# A nanobody against a Cytophagales copper chaperone

Target, a copper chaperone from Cytophagales (possibly one domain of it): MSQIEIFKTNVNNNSAAQKAVLHLSQDLPDYEFNFDLDDCDNVLRVMGSSINIERISRSMNQLGYECEVIS

Starting nanobody: QVQLQESGGGLVQAGGSLRLSCAASGNISGNSVQGWYRQAPGKEREFVAGIMSNGDIFYADSVKGRFTISRDNAKNTVYLQMNSLKPEDTAVYYCAVLLFSPSRSVQATRYWGQGTQVTVSS

This is the structural model for those sequences.
Amino acid sequence: MSQIEIFKTNVNNNSAAQKAVLHLSQDLPDYEFNFDLDDCDNVLRVMGSSINIERISRSMNQLGYECEVIS
Amino acid sequence: QVQLQESGGGLVQAGGSLRLSCAASGNISGNSVQGWYRQAPGKEREFVAGIMSNGDIFYADSVKGRFTISRDNAKNTVYLQMNSLKPEDTAVYYCAVLLFSPSRSVQATRYWGQGTQVTVSS
């Protein structure tokens, strides 16, 4: 069953968000990702089965961004 | 909708070469990444190579210097030239397209091919 998890991030521009989605998509190919940069928390939305919150946060931290689940 | 068709897989001896093709149909104009992933038995699917609409190319460390991704925009087709193949390259190879929305929101949709088997015998 597909689930959604939502993360607060400090990604604040379209170029950085595209690079982050590319990185996440390489690291975690079975999830889908999007950013809502109009949200004050610069939200990352993750869709997939059995979403691994820690692994997503770790992947974002490797890029140098804060990433904290808020869903 | 985007549909992807892989071809070119097969059986090859270690040290040999194969060339995979992925023809895309549907609208992939705009900001996108076309690429390849692979999944060996009992392992997670992993990234192999990708080419962005702007021409930037990315490789997994395990294939750098051996694999080359290229694109023929006229045929809407990407290729993966795999040289110096090793038994550990044995996997199902999947073509993929990551298509970004044209708006300020950064939403991406991923499309997968059905996969093509590559087997490298020692």

The site spans a target helix carrying Q18, V21, L22 and S25, the following loop with P29 and D30, and a strand and loop running from F33 to D38. The binder meets it with its CDRs and its framework. In CDR3, binder V106 pairs backbones with target F35, while framework E44 and R45 form salt bridges with target R55 and D30. Numbering is sequential along each chain and follows no antibody scheme.

Every structure and outcome here is computed, and none comes from measurement. Each candidate is compared with the working design, the best so far.

## S101L, P102T and S103G

Mutating CDR3 with S101L, P102T and S103G increases predicted affinity, and this candidate becomes the working design. Unlike the proline, T102 rests against target Q18. Position 101 still has no stable partner, and 103 still only grazes target N14. Nearby, binder F100 reaches target L22, while R104 and Q107 gain hydrogen bonds to target L37 and N34. No single mutation can take the credit.

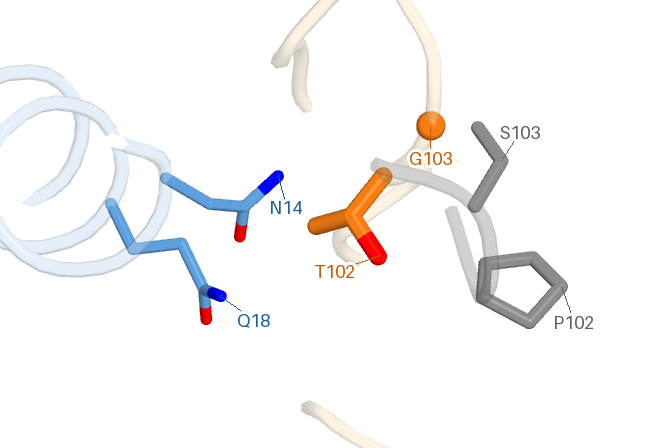
P102T and S103G near target N14 and Q18, with the old binder laid onto the new pose, old side chains gray, new ones orange and target residues blue. Here and below, any dashes link polar atoms that lie close in one sampled model; the text counts only contacts that most of the models share.

## R104K

R104K, in CDR3, leaves predicted affinity about the same and is not kept. Lysine preserves the backbone hydrogen bond with target L37 and the packing against target D38, but loses the salt bridge, which suggests that this charge pair contributes little.

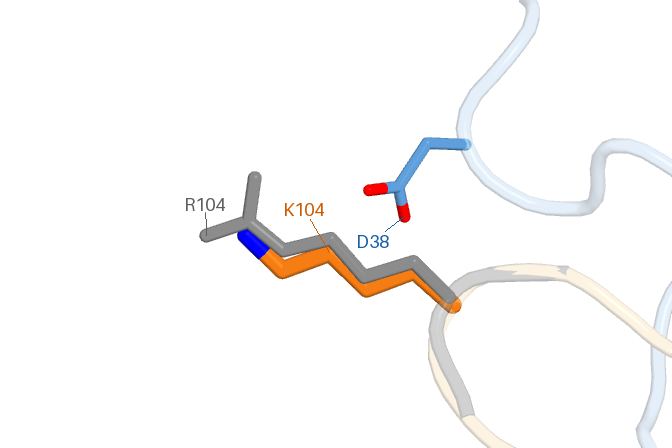
R104K beside target D38.

## S105H

Predicted affinity is higher with S105H, which is carried forward. The CDR3 serine only brushes the target strand, whereas histidine lies against target N34 and D36 and hydrogen-bonds to N34. Its larger polar ring plausibly suits this polar surface. Binder L98 also gains contact with target L22, although T102 and R104 lose contacts.

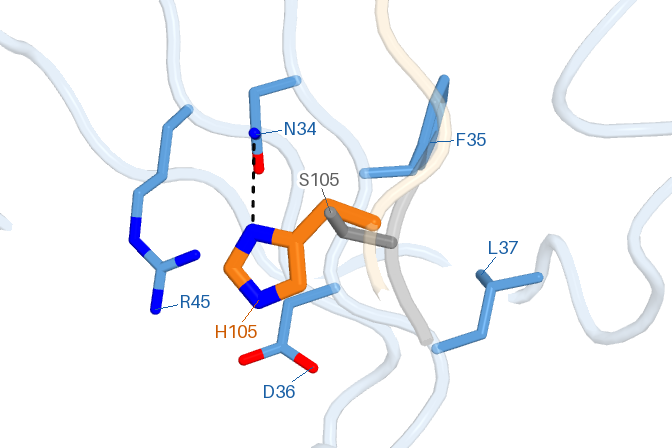
S105H with target N34, F35, D36, L37 and R45.

## F100I

The predicted effect of F100I, in CDR3, is neutral, so phenylalanine stays. Isoleucine holds on to target V21 but lets go of Q18. Binder residues 102 to 104 gain contacts while F58 and L98 leave target L22, and these shifts may cancel.

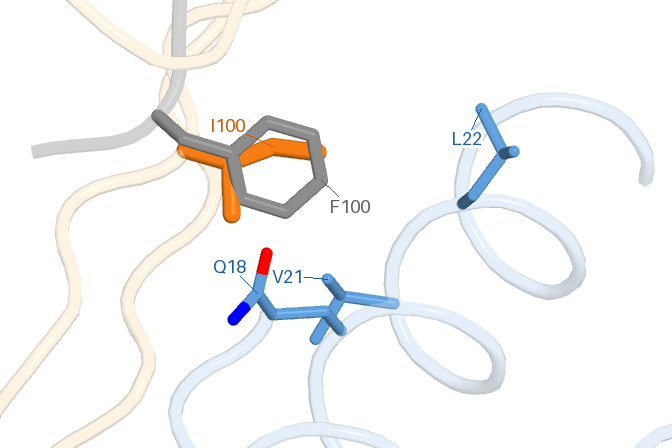
F100I with target Q18, V21 and L22.

## Q107S

Q107S has a positive predicted effect and joins the working design. Serine still sits against target N34 but gives up glutamine's hydrogen bond. Meanwhile the backbones of binder G103 and R104 bond to target N14 and L37, and R104 settles against target D38, though binder M52 and L98 leave target L22. The smaller side chain may let CDR3 seat better as a whole.

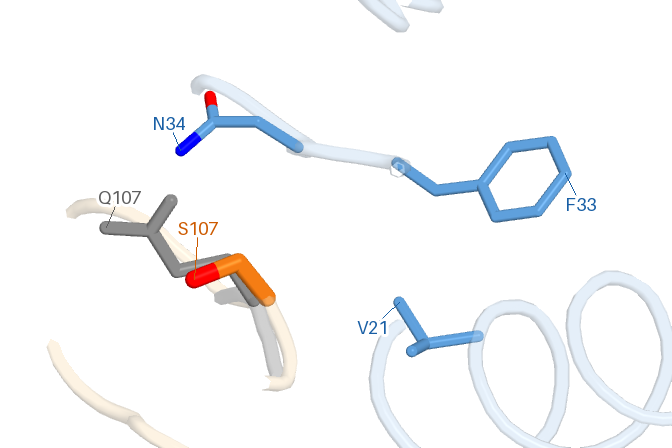
Q107S with target V21, F33 and N34.

## F58L

With F58L, in CDR2, predicted affinity is essentially unchanged, and the working design stands. Leucine contacts target L22 just as phenylalanine does, so the aromatic ring appears dispensable.

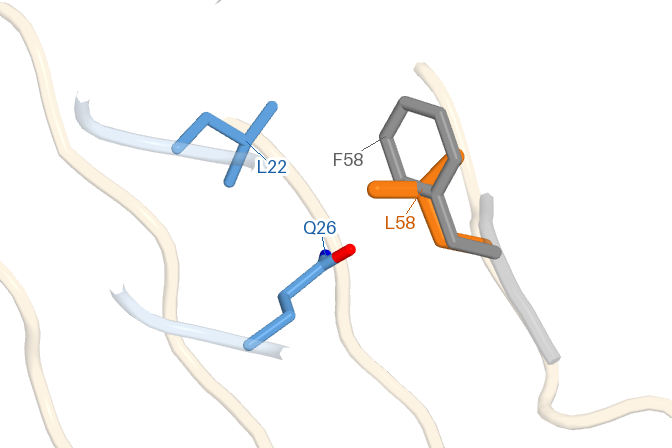
F58L near target L22 and Q26.

## F58L, H105S and R110N

Combining F58L with H105S and R110N in CDR3 lowers predicted affinity, and the candidate is set aside. L58 still meets target L22. S105 keeps the hydrogen bond to target N34 but loses the ring's packing. Arginine 110 lies along target S25 and P29 and bonds to their backbones, whereas the shorter asparagine hardly reaches P29. The salt bridge from binder R45 to target D30 also goes. The earlier single mutations implicate H105S more than F58L, but the share of R110N is unknown.

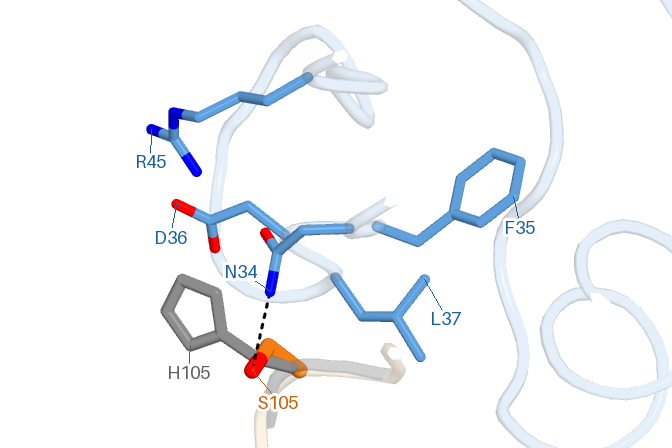
H105S with target N34, F35, D36, L37 and R45.

## L98I

Predicted affinity decreases sharply with L98I, near the start of CDR3, so leucine stays. Leucine rests on target S25, which isoleucine only skims. Binder R110 gains a hydrogen bond to that serine, but binder R45 loses its salt bridge with target D30. Branching next to the backbone may fit poorly here, though these contacts hardly explain so large a drop.

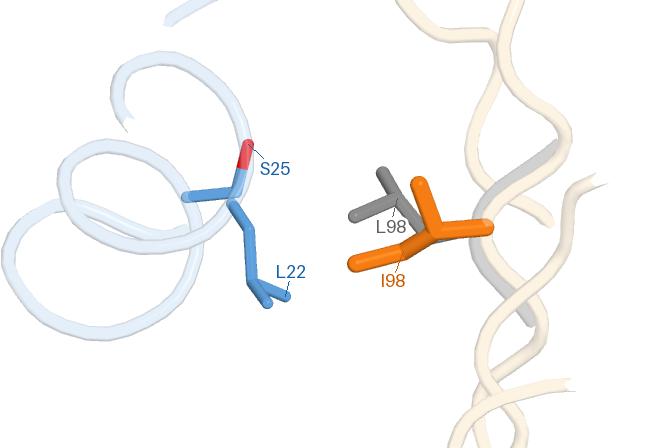
L98I beside target L22 and S25.

## T102S

The predicted effect of T102S is negative, and threonine is retained. Serine lacks threonine's methyl group and makes no lasting contact with target Q18, suggesting that this small piece of CDR3 packing matters.

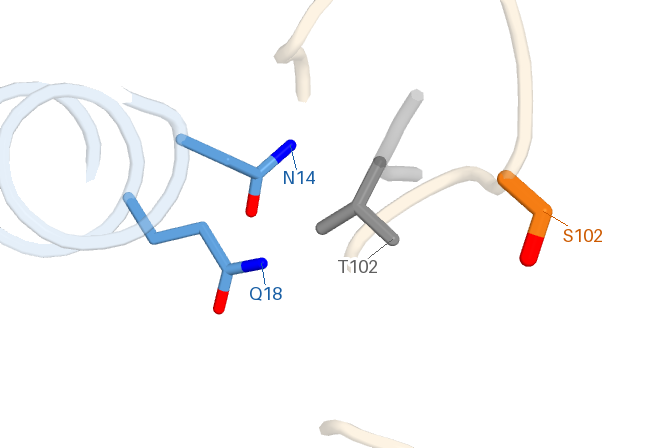
T102S near target N14 and Q18.

## F58S

F58S makes no appreciable difference to predicted affinity and is not adopted. Serine leaves target L22 and only grazes Q26, and binder Y37 loses its hydrogen bond to the target S25 backbone. Together with F58L, this suggests that position 58 bears little of the load.

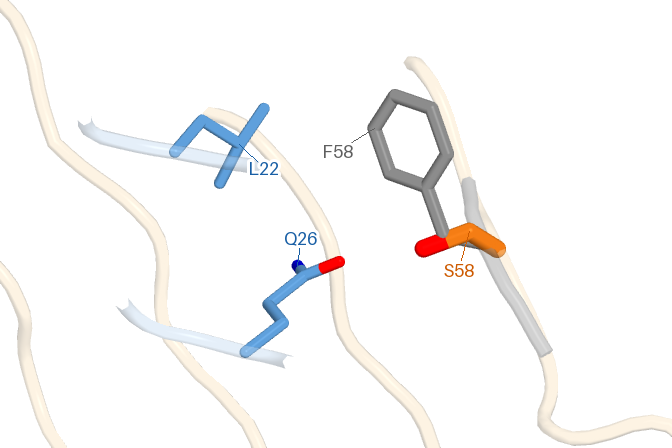
F58S near target L22 and Q26.

## N31G, L98Q and G103Y

Predicted affinity is far lower with N31G, L98Q and G103Y, and none is kept. In CDR1, glycine removes the hydrogen bond from N31 to target Q18. Q98 trades packing for a hydrogen bond at target S25. Y103 loses the backbone bond to target N14, and neighbouring R104 loses its bond to target L37 and its packing against D38. Any of the three mutations could contribute.

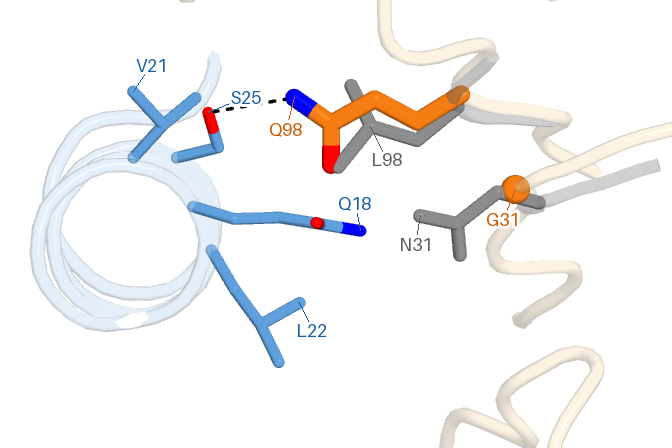
L98Q and N31G with target Q18, V21, L22 and S25.

## L98I, F100L and R104A

Together, L98I, F100L and R104A decrease predicted affinity, leaving the working design unchanged. I98 now touches target Q26 as well as S25, and L100 exchanges target V21 for Q18 while keeping L22. A104 loses all of arginine's contacts, and both framework salt bridges disappear. The penalty is smaller than for L98I alone, so a mutation's effect may depend on its neighbours.

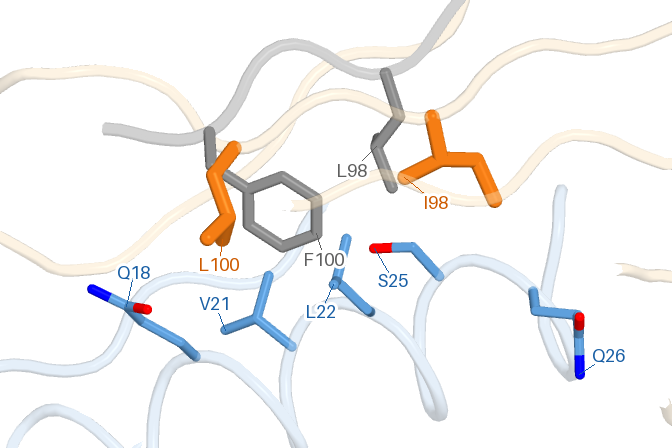
F100L and L98I with target Q18, V21, L22, S25 and Q26.

## V106I

V106I gives lower predicted affinity, so valine remains. Both residues nestle among target N14, A17, Q18 and L37 and pair backbones with target F35. With isoleucine, however, binder G103 and R104 lose their backbone hydrogen bonds. The added bulk may push this stretch of CDR3 away from a snug site.

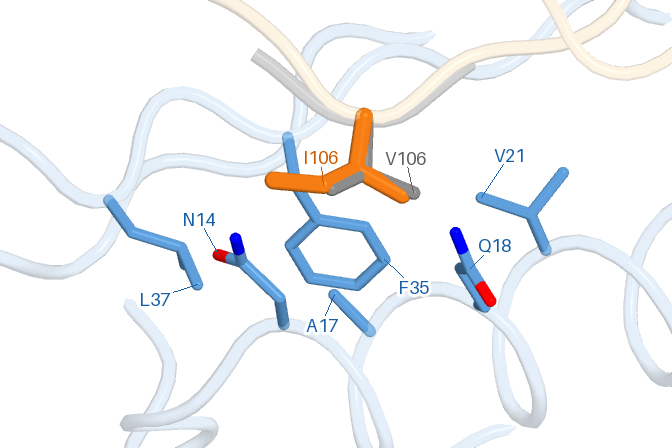
V106I among target N14, A17, Q18, V21, F35 and L37.

## G103R

G103R has a strongly negative predicted effect and is dropped. The backbone bond to target N14 vanishes, arginine finds no stable partner, and binder R104 loses its hold on target L37 and D38. The tyrosine-containing candidate shows a similar pattern, so the loop probably needs glycine's small size or backbone freedom.

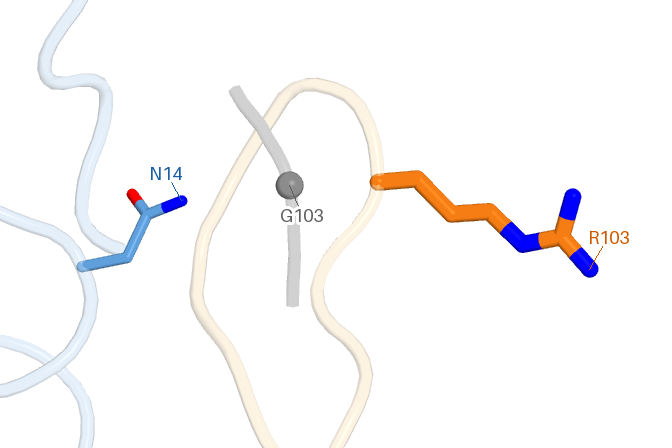
G103R beside target N14.

## F100V, R104L and A108G

Predicted affinity holds about level with the CDR3 mutations F100V, R104L and A108G, which are not carried forward. V100 makes only glancing contact with the target helix, and position 108 remains marginal to target V21 and F33. L104 loses the salt bridge but keeps the backbone bond to target L37 and the packing against D38, again suggesting that charge is secondary. Binder R45, F58 and R110 also lose contacts, with no evident net cost.

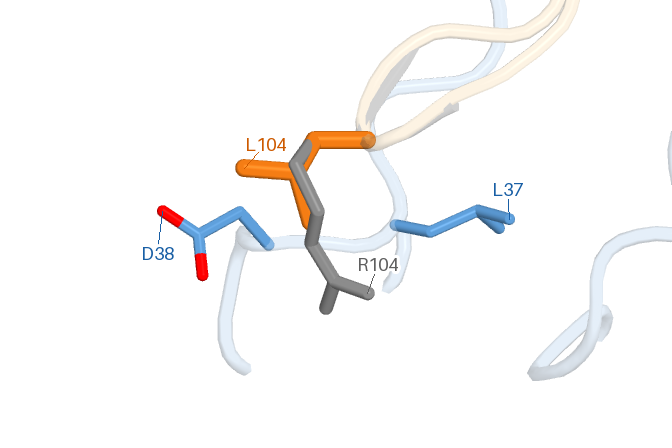
R104L beside target L37 and D38.

## L98F, F100R and V106R

With L98F, F100R and V106R, predicted affinity is much lower, and the candidate is discarded. The complex cannot be modelled reliably, so new contacts are unknown. All three original side chains lie against the target helix, where added bulk and two positive charges are plausibly hard to accommodate.

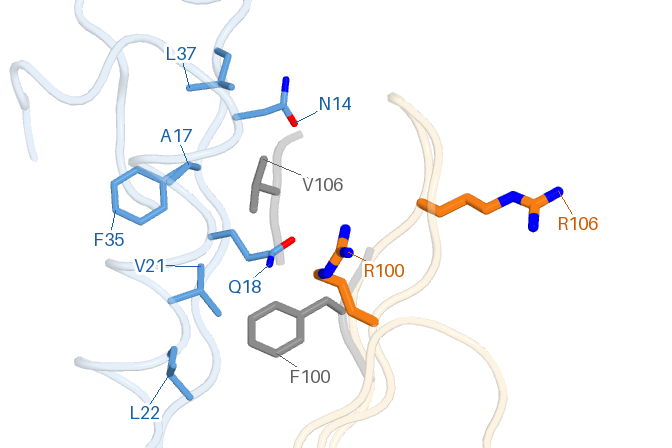
V106R and F100R, laid onto the earlier design's pose, with target N14, A17, Q18, V21, L22, F35 and L37.

## The resulting design

The best design carries S101L, P102T, S103G, S105H and Q107S. Its predicted affinity is far higher than the starting nanobody's, and its interface is modelled with confidence.

Final sequence: QVQLQESGGGLVQAGGSLRLSCAASGNISGNSVQGWYRQAPGKEREFVAGIMSNGDIFYADSVKGRFTISRDNAKNTVYLQMNSLKPEDTAVYYCAVLLFLTGRHVSATRYWGQGTQVTVSS

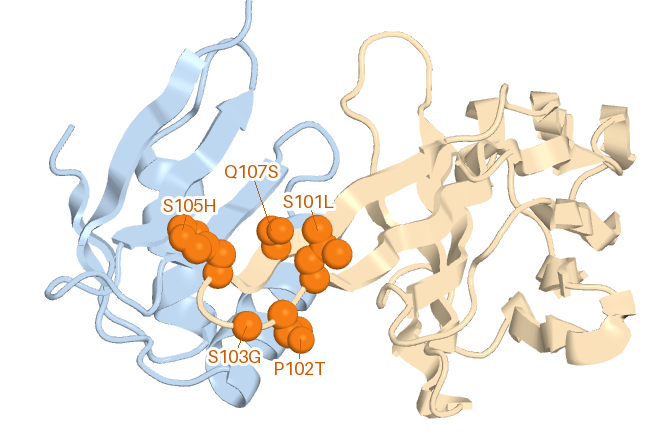
The whole final complex, with the target pale blue, the binder pale orange and side chains that differ from the start as orange spheres.

## What this target wants from a binder

The predictions favor a CDR3 that fits closely against both the target helix and the strand. Along the helix, this means leucine at binder position 98 against target S25, threonine at 102 against target Q18, and glycine at 103 for the backbone approach to target N14. Along the strand, it means histidine at 105 over target N34 and D36, a compact valine at 106, and a small serine at 107. Binder N31, R110 and the framework complete the interface, though their separate contributions are untested.

Binder position 58 is permissive, and 100 accepts other hydrophobic side chains. At 104, packing and backbone pairing appear more useful than charge. The predictions disfavor bulky residues at 103, isoleucine at 98, enlarging 106, and trimming 102 or 105 to serine.